Side-chain changes in a minibinder against FliS

A lone tryptophan marks a helical surface of FliS, the flagellar secretion chaperone of a Syntrophomonadaceae bacterium and the target of this 67-residue minibinder. All structures and binding effects here are predictions, not measurements, and may be mistaken.

Target sequence: MNMSARVYDQYRRTAIETVSPGKLLIMLYDGAIKNINTAIAAINNKDFNGAHNDIIKTQDIIVELMSTLNMDYDISKNLYSLYDYMMNRLIEANLNKDTAILEEVGGFLRELRDTWDQVVKQQGNTTSRTSAASLSVKG

Starting binder sequence: MSLRELYEKGMEYYENGEDGEEGMMAVLLEFVKVYLQKYAAGELDEEDYEAAAEFSEMAIEFLERNQ

Computed backbone of the complex, before any changes:
Amino acid sequence: MNMSARVYDQYRRTAIETVSPGKLLIMLYDGAIKNINTAIAAINNKDFNGAHNDIIKTQDIIVELMSTLNMDYDISKNLYSLYDYMMNRLIEANLNKDTAILEEVGGFLRELRDTWDQVVKQQGNTTSRTSAASLSVKG
Amino acid sequence: MSLRELYEKGMEYYENGEDGEEGMMAVLLEFVKVYLQKYAAGELDEEDYEAAAEFSEMAIEFLERNQ
């Protein structure tokens, strides 16, 4: 057996067991939003290397969000298209150091984050147990 | 606004080609929000699934056209 695969699996399980699946998704959105806000502040302070790093971190989180999608579902394909759009906008924002584009992407992430928060609360209060992370992955 | 109506609004951006990408993607965002809210409430119907399938095809094509 590959020892690296066992260690990786154990690491992932520990993260899942400490928070609910819906909260893990919301934590990813919150992390991306924080990185965008830090990038905007860096650009406003003429720290363009810092802004570059923060934009890259945002893109890394969006790639992670893309990886959670089960593409058998059409809603997941629609989410993928939104994420792909945001990735391209972030490329342009980084090339031009354009804070208006960063605000646009941050707005998309905030609206998605708030929608998932509503879904998680409604699922926990009113329906049989299917986690919000399962909804996100299954589409 | 219904999911069908949101799809039709997105189609207006797609067909007109005018400043379309940002407007189209804002409508797609609203579509996804409404879909997820209906999913959580158990209110999705066959028309909603069809609209999601149609929007997904249109959105992918639109993004590929503008690359």

The binder meets the target through its second and third helices. Each round changes the reference, meaning the best binder so far. Residues numbered above 67 belong to the target, and all others named here belong to the binder.

Round 1 tries Leu36Gly in the second helix, where the leucine rests against target Thr115, Trp116 and Leu135. Binding drops sharply, per model, and the reference stays. The variant has no reliable placement on the target. Glycine probably leaves a hydrophobic patch uncovered and may also loosen the helix.

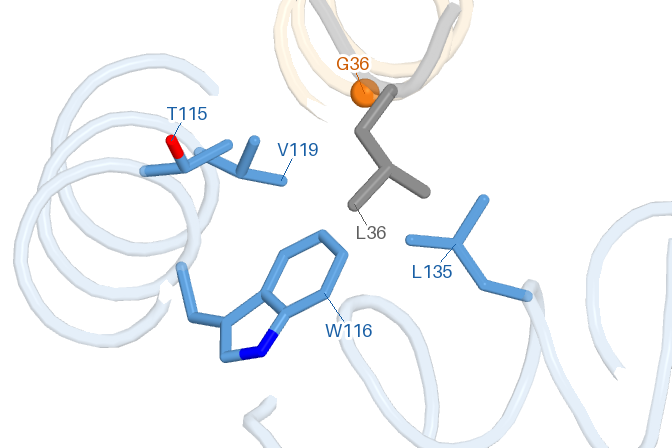
Leu36Gly, with the old side chain in gray, the new residue in orange, and target Thr115, Trp116, Val119 and Leu135 in blue. Here and below, any dashes link polar atoms that lie close in one sampled model; the discussion ignores those that don't recur across predictions.

Round 2 combines Tyr35Leu + Ala52Gly + Phe55Tyr + Ile60Leu. Tyr35 lies on target Ile75, Ala52 has a backbone hydrogen bond to Asn78, and Phe55 and Ile60 graze Asn78 and Ser81, respectively. Against the reference, the set likely loses heavily on binding and is discarded. The first three positions keep their contacts and Leu60 reaches target Tyr80, while binder Ala53 leaves Asp74. Glycine may weaken the third helix, but no single change can be blamed.

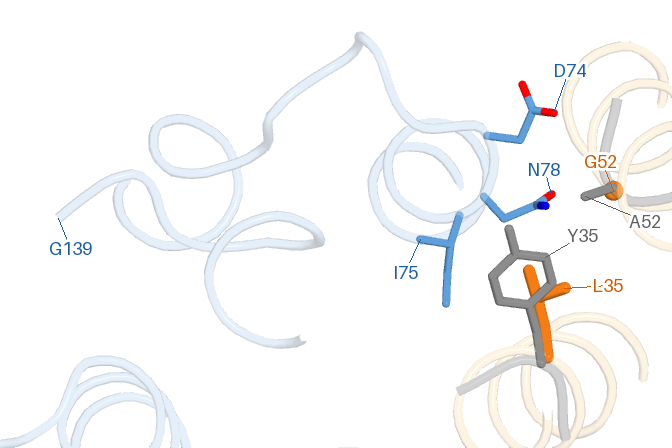
Tyr35Leu + Ala52Gly beside target Asp74, Ile75 and Asn78.

Round 3 makes Ala26Gly + Leu28Ser + Leu29Met + Ser56Asn. Ala26 skims target Phe108, Leu28 meets Asn78 and Leu82, and Leu29 sits among Leu82, Phe108, Glu111 and Leu112. Ser56 touches Lys77 and has a backbone hydrogen bond to Asn78. Predicted binding worsens greatly, so the reference stands. Met29 keeps the leucine's partners, but Gly26 loses Phe108, and Ser28, Asn56 and the unchanged Ala52 all lose Asn78. Disruption around that asparagine may contribute.

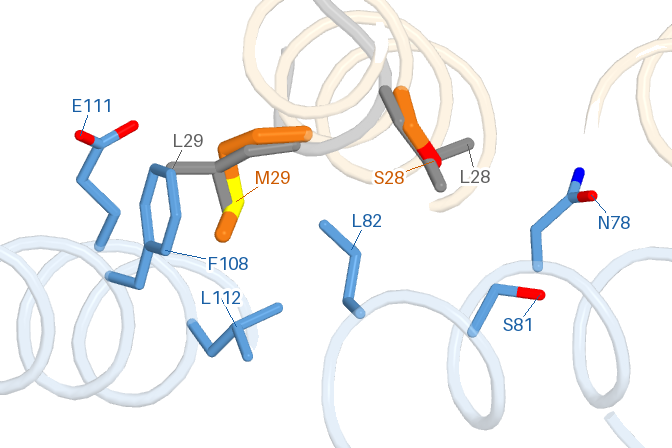
Leu29Met + Leu28Ser among target Asn78, Leu82, Phe108 and Leu112.

Round 4 introduces Leu36Tyr, replacing the leucine on target Thr115, Trp116 and Leu135. Computed binding is much lower, and leucine stays. No dependable bound arrangement emerges, suggesting that the rigid ring and its hydroxyl fit poorly in a space that accepts an aliphatic chain.

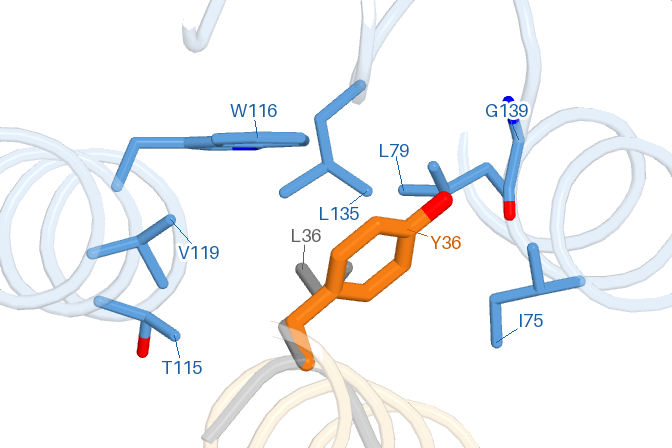
Leu36Tyr overlaid on the earlier pose, near target Ile75, Leu79, Thr115 and Trp116.

Round 5 tries Val32Ile in the second helix, where valine contacts target Asn78 and Leu82. Binding rises, per model, and the variant becomes the reference. Ile32 keeps both partners and also meets Leu79. Its extra carbon probably fills the hydrophobic space more snugly while preserving the branched shape.

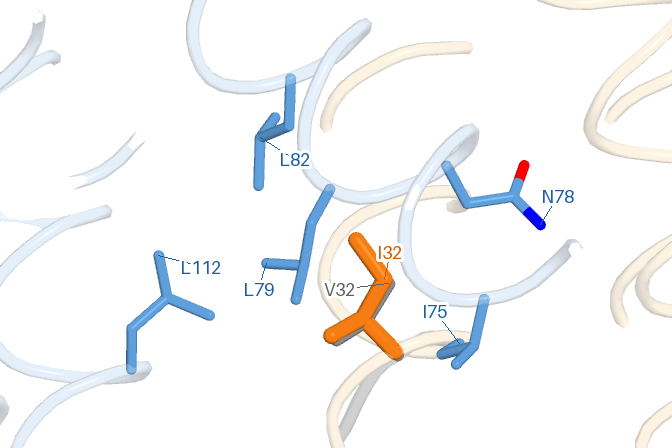
Val32Ile with target Ile75, Asn78, Leu79, Leu82 and Leu112.

Round 6 makes Ile32Met, exchanging the isoleucine that now touches target Asn78, Leu79 and Leu82. Against the reference, it likely loses on binding by a wide margin, and isoleucine is retained. Methionine keeps those partners and adds Ile75, so the contacts alone do not explain the loss. A long, flexible chain may fit less well than a compact, branched one.

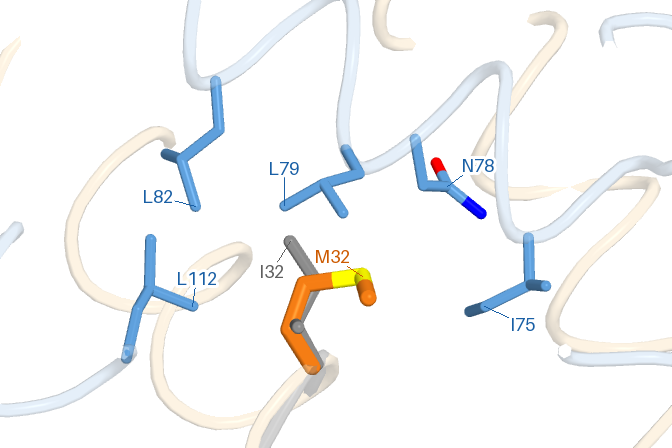
Ile32Met, with the earlier binder overlaid on the new pose, near target Ile75, Asn78, Leu79 and Leu82.

Round 7 brings Met25Val to a second-helix position lying against target Leu82, Tyr85 and Phe108. Predicted binding holds, and the reference keeps methionine. Valine gives up Leu82 but still touches both aromatic rings, while binder Phe55 settles against Asn78. The aromatic contacts may be enough here.

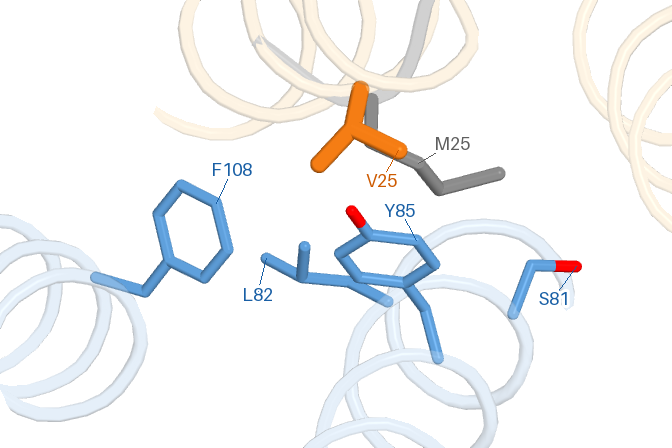
Met25Val beside target Leu82, Tyr85 and Phe108.

Round 8 tests Leu63Asp in the third helix, where leucine leans on target Ser81. Modelled binding is far lower, and the change is dropped. The binder can no longer be placed with confidence. Aspartate removes nonpolar surface, favors helices less and may be repelled by nearby target Asp84, any of which could contribute.

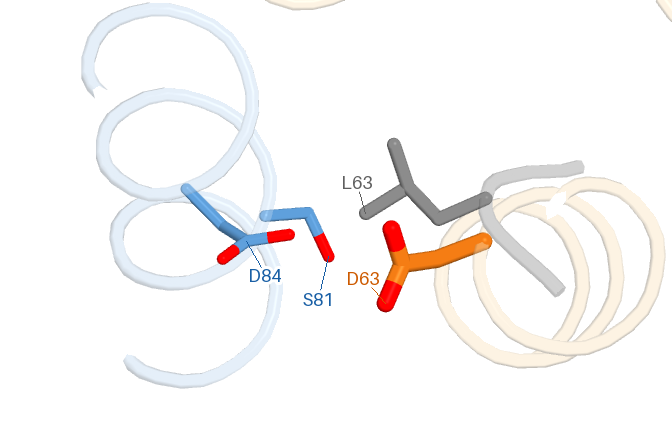
Leu63Asp near target Ser81 and Asp84.

Round 9 tries Ala26Lys, at a second-helix alanine that only brushes target Phe108. Binding rises, per model, and Lys26 joins Ile32 in the reference. The lysine now lies against Phe108. Its methylene chain probably covers ring surface beyond alanine's reach, and its charge may suit the acidic neighborhood.

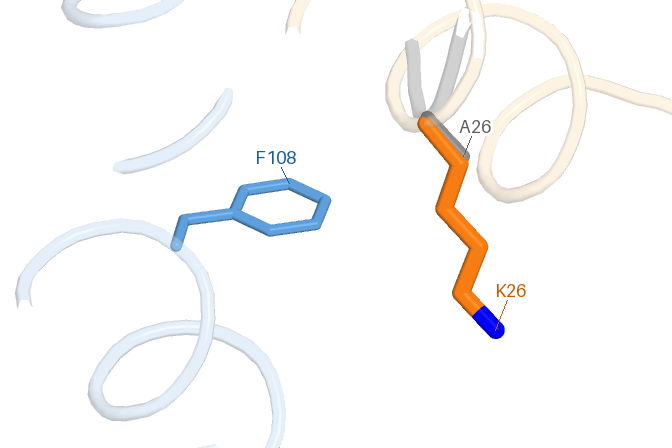
Ala26Lys next to target Phe108.

Round 10 combines Asn16Met + Glu21Lys + Tyr39Trp + Ser56Ala. Asn16, in the first helix, has no lasting target contact, Glu21 rests on Tyr85, Tyr39 grazes Gln123, Ser131 and Ala132, and Ser56 engages Lys77 and Asn78. Against the reference, the set likely wins on binding, and all four changes are carried forward. Trp39 settles on target Val119 and Gln123, Lys21 and Ala56 keep their predecessors' contacts, and Met16 stays off the interface. Binder Leu63 loses a contact with Tyr85. The tryptophan's packing is the most visible gain, but this round cannot assign it the credit.

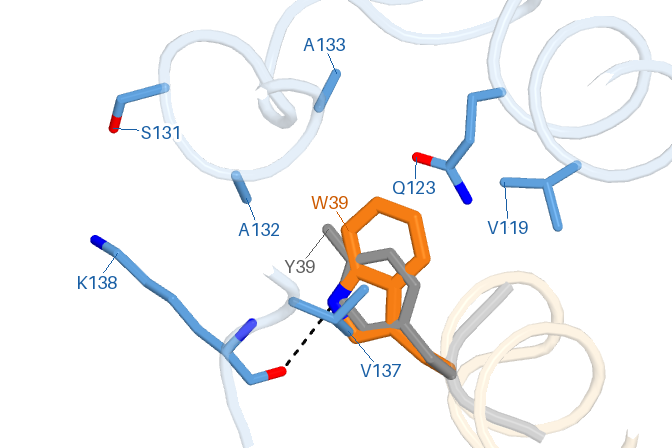
Tyr39Trp with target Val119, Gln123, Ser131 and Ala132.

Round 11 makes Met16Gln + Glu22Arg + Val34Glu + Gln37Leu. Met16 and Val34 have no persistent partners, Glu22 sits near the similarly charged target Glu104, and Gln37 hydrogen bonds to Gln118. Computed binding holds, leaving the reference unchanged. Arg22 forms a salt bridge with Glu104, Leu37 trades the hydrogen bond for packing against Thr115 and Gln118, and the other two remain unengaged. Binder Leu28 loses Ser81 and Ala40 loses its backbone hydrogen bond to Gln123, so gains and losses may cancel.

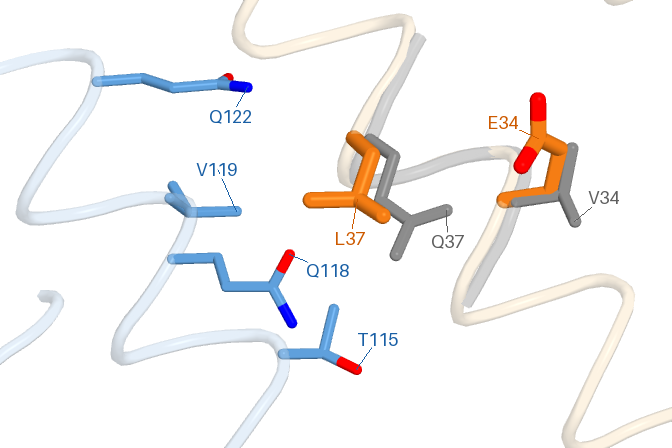
Gln37Leu + Val34Glu near target Thr115, Gln118, Val119 and Gln122.

Round 12 tests Ala56Ile in the third helix, where alanine touches target Lys77 and has a backbone hydrogen bond to Asn78. Expected binding is much lower, and alanine stays. Ile56 contacts Asp74 and Lys77, but the hydrogen bond disappears and binder Ala53 loses Asp74. The bulkier side chain probably props the helix away from the target, consistent with the loss of the same bond in the earlier Asn56 variant.

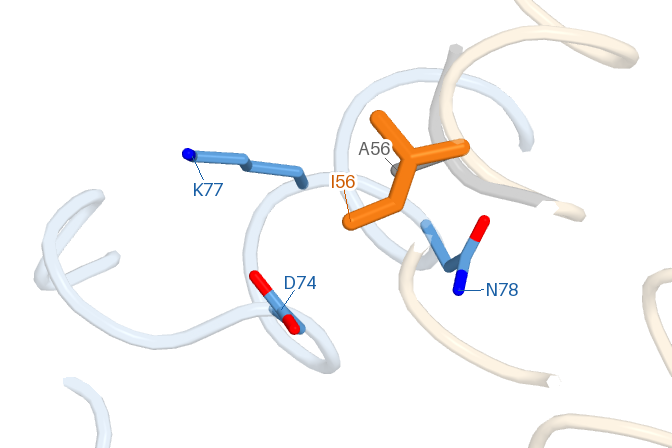
Ala56Ile beside target Asp74, Lys77 and Asn78.

Round 13 tries Leu28Glu + Ile32Val + Ala40Leu + Ala59Glu. Leu28 covers target Asn78, Ser81 and Leu82, and Ile32 meets Asn78, Leu79 and Leu82. Ala40 touches Val119 and Gln122 with a backbone hydrogen bond to Gln123, and Ala59 skims Ser81. Binding drops steeply, per model, and the set is discarded. Glu28 hydrogen bonds to Asn78, Val32 keeps the same partners and Glu59 lies on Ser81, but the hydrogen bonds from binder positions 37, 40 and 52 vanish. A charge against Leu82 is plausibly costly, and the set also undoes the change favored in round 5.

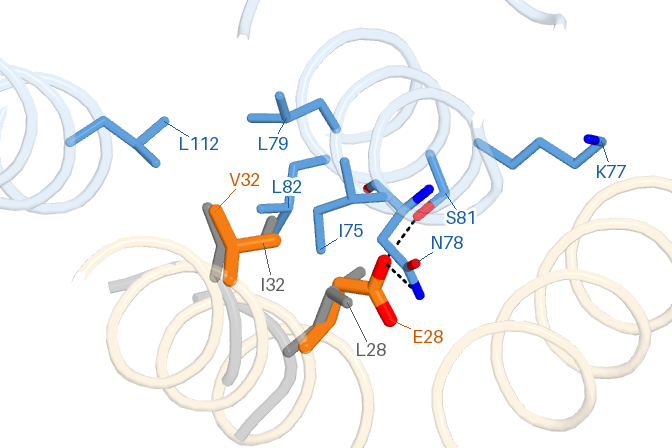
Ile32Val + Leu28Glu among target Asn78, Leu79, Ser81 and Leu82.

Round 14 combines Glu22Arg + Lys26Arg + Ile32Leu + Tyr35Glu. Glu22 is near target Glu104, Lys26 lies on Phe108, Ile32 on Asn78, Leu79 and Leu82, and Tyr35 on Ile75. Against the reference, the set likely loses on binding and is not kept. Those packing partners persist, and Arg22 and Arg26 form salt bridges with Glu104 and Glu111, respectively, although Arg22 also approaches target Arg89. That repulsion, altered branching at position 32 or a carboxylate against Ile75 could outweigh the bridges.

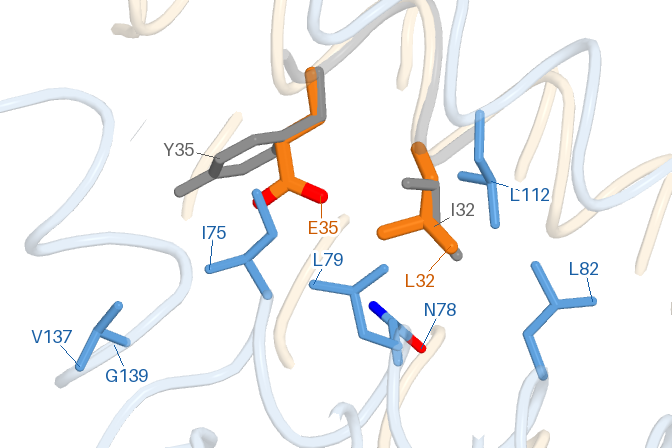
Ile32Leu + Tyr35Glu with target Ile75, Asn78, Leu79 and Leu82.

Round 15 makes Lys21Trp early in the second helix, where lysine rests on target Tyr85. Predicted binding worsens, and lysine remains. Tryptophan touches Tyr85 and Asn88, while binder Met25 exchanges Phe108 for Leu82. The large ring may disturb neighboring packing more than its added reach repays.

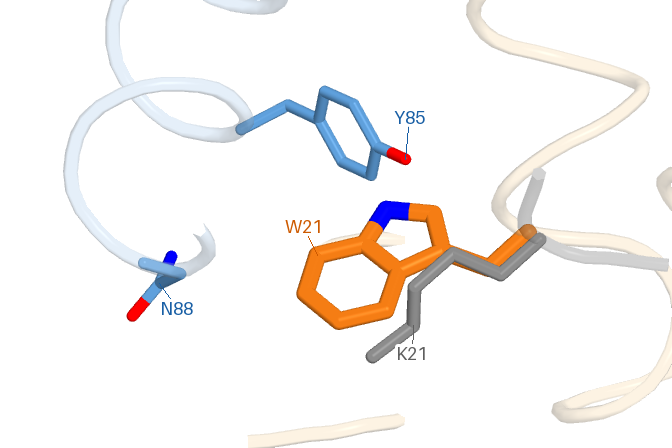
Lys21Trp next to target Tyr85 and Asn88.

Round 16 tests Trp39Tyr late in the second helix, where tryptophan lies on target Val119 and Gln123. Modelled binding is steady, and the reference keeps tryptophan. Tyrosine contacts Leu135 instead, and binder Gln67 gains a hydrogen bond to Asp84. This isolated reversal suggests that tryptophan alone does not account for the gain in round 10.

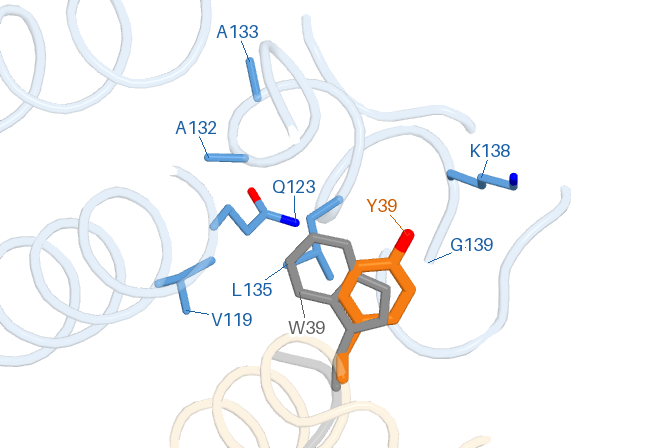
Trp39Tyr near target Val119, Gln123 and Leu135.

Round 17 tries Glu8Asp + Trp39Ala + Ile60Arg + Glu61Asp. Neither glutamate has a stable target contact, Trp39 meets Val119 and Gln123, and Ile60 brushes Ser81. Binding holds steady, per model, and the reference stands. Ala39 only grazes Leu135, Arg60 still brushes Ser81, and the aspartates stay off the interface. Binder Leu63 gains Tyr85 and Gln67 bonds to Asp84, so the ring at position 39 seems either dispensable or compensated for.

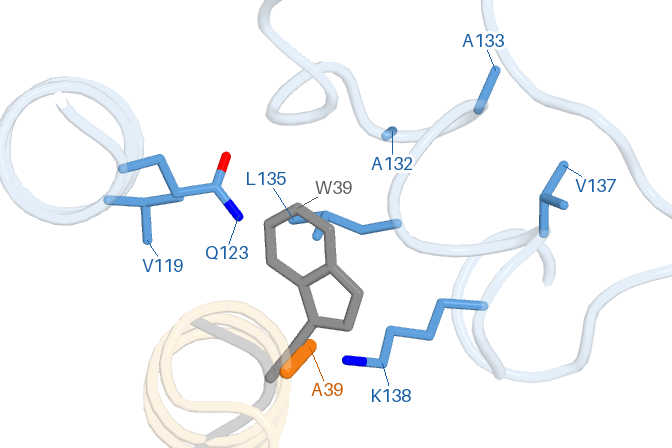
Trp39Ala beside target Val119, Gln123 and Leu135.

Round 18 makes Leu29Asn in the middle of the second helix, where leucine nestles among target Leu82, Phe108, Glu111 and Leu112. Against the reference, it likely loses heavily on binding, and leucine stays. No trustworthy complex is obtained. Asparagine resembles leucine in shape, so the probable cost is burying a polar amide in a largely hydrophobic pocket.

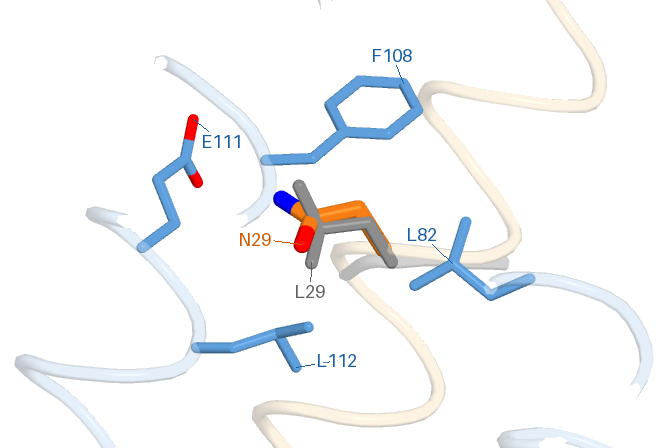
Leu29Asn overlaid on the earlier pose, among target Leu82, Phe108, Glu111 and Leu112.

Round 19 combines Tyr35Phe + Leu36Met + Trp39Ala + Glu64Arg. Tyr35 touches target Ile75, Leu36 meets Thr115 and Trp116, Trp39 covers Val119 and Gln123, and Glu64 has no regular partner. Predicted binding holds, and the reference is unchanged. Phe35 keeps Ile75, and Met36 keeps its partners while adding Leu135. Ala39 touches Leu135 and makes a backbone hydrogen bond to Ser131, while Arg64 stays unengaged. In this combination, flexible, nonpolar methionine appears able to stand in for leucine.

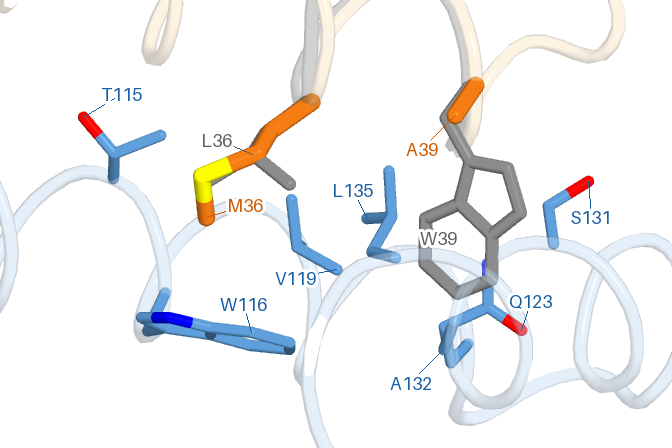
Leu36Met + Trp39Ala with target Thr115, Trp116, Ser131 and Leu135.

The best design overall is the reference from round 10, which carries Asn16Met + Glu21Lys + Ala26Lys + Val32Ile + Tyr39Trp + Ser56Ala and is predicted to bind far better than the start.

Final binder sequence: MSLRELYEKGMEYYEMGEDGKEGMMKVLLEFIKVYLQKWAAGELDEEDYEAAAEFAEMAIEFLERNQ

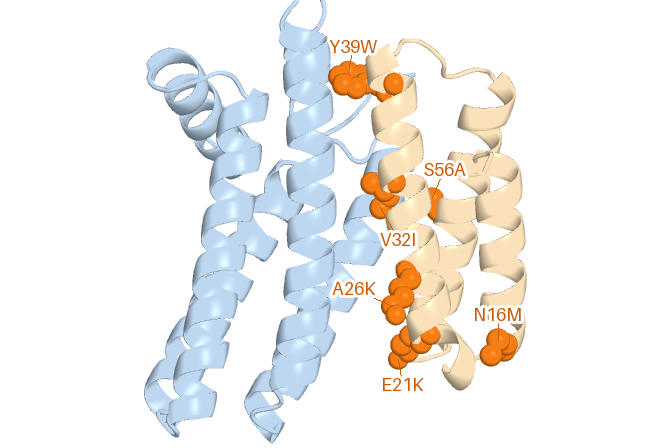
The final complex, with the target in pale blue, the binder in pale orange and side chains that differ from the start as orange spheres.

The predictions favor a binder whose second helix presents a well-fitted hydrophobic ridge: Leu29 against target Leu82, Phe108 and Leu112, Ile32 against Asn78, Leu79 and Leu82, and leucine, or possibly methionine, at position 36 against Thr115 and Trp116. Beside this ridge they favor Lys26 on target Phe108, and probably a nonpolar residue at position 28, though that position changes only in combinations. On the third helix they favor Leu63 near target Ser81 and a small residue at position 56 that preserves the backbone hydrogen bond to Asn78.

Binder position 25 accepts methionine or valine, position 39 tolerates a range of sizes, and added salt bridges bring no net predicted gain in the combinations tried. The predictions argue against glycine or tyrosine at 36, asparagine at 29, methionine at 32, aspartate at 63, tryptophan at 21 and bulk at 56. Overall, they favor matching the shape and polarity of each spot over simply reaching more of the target.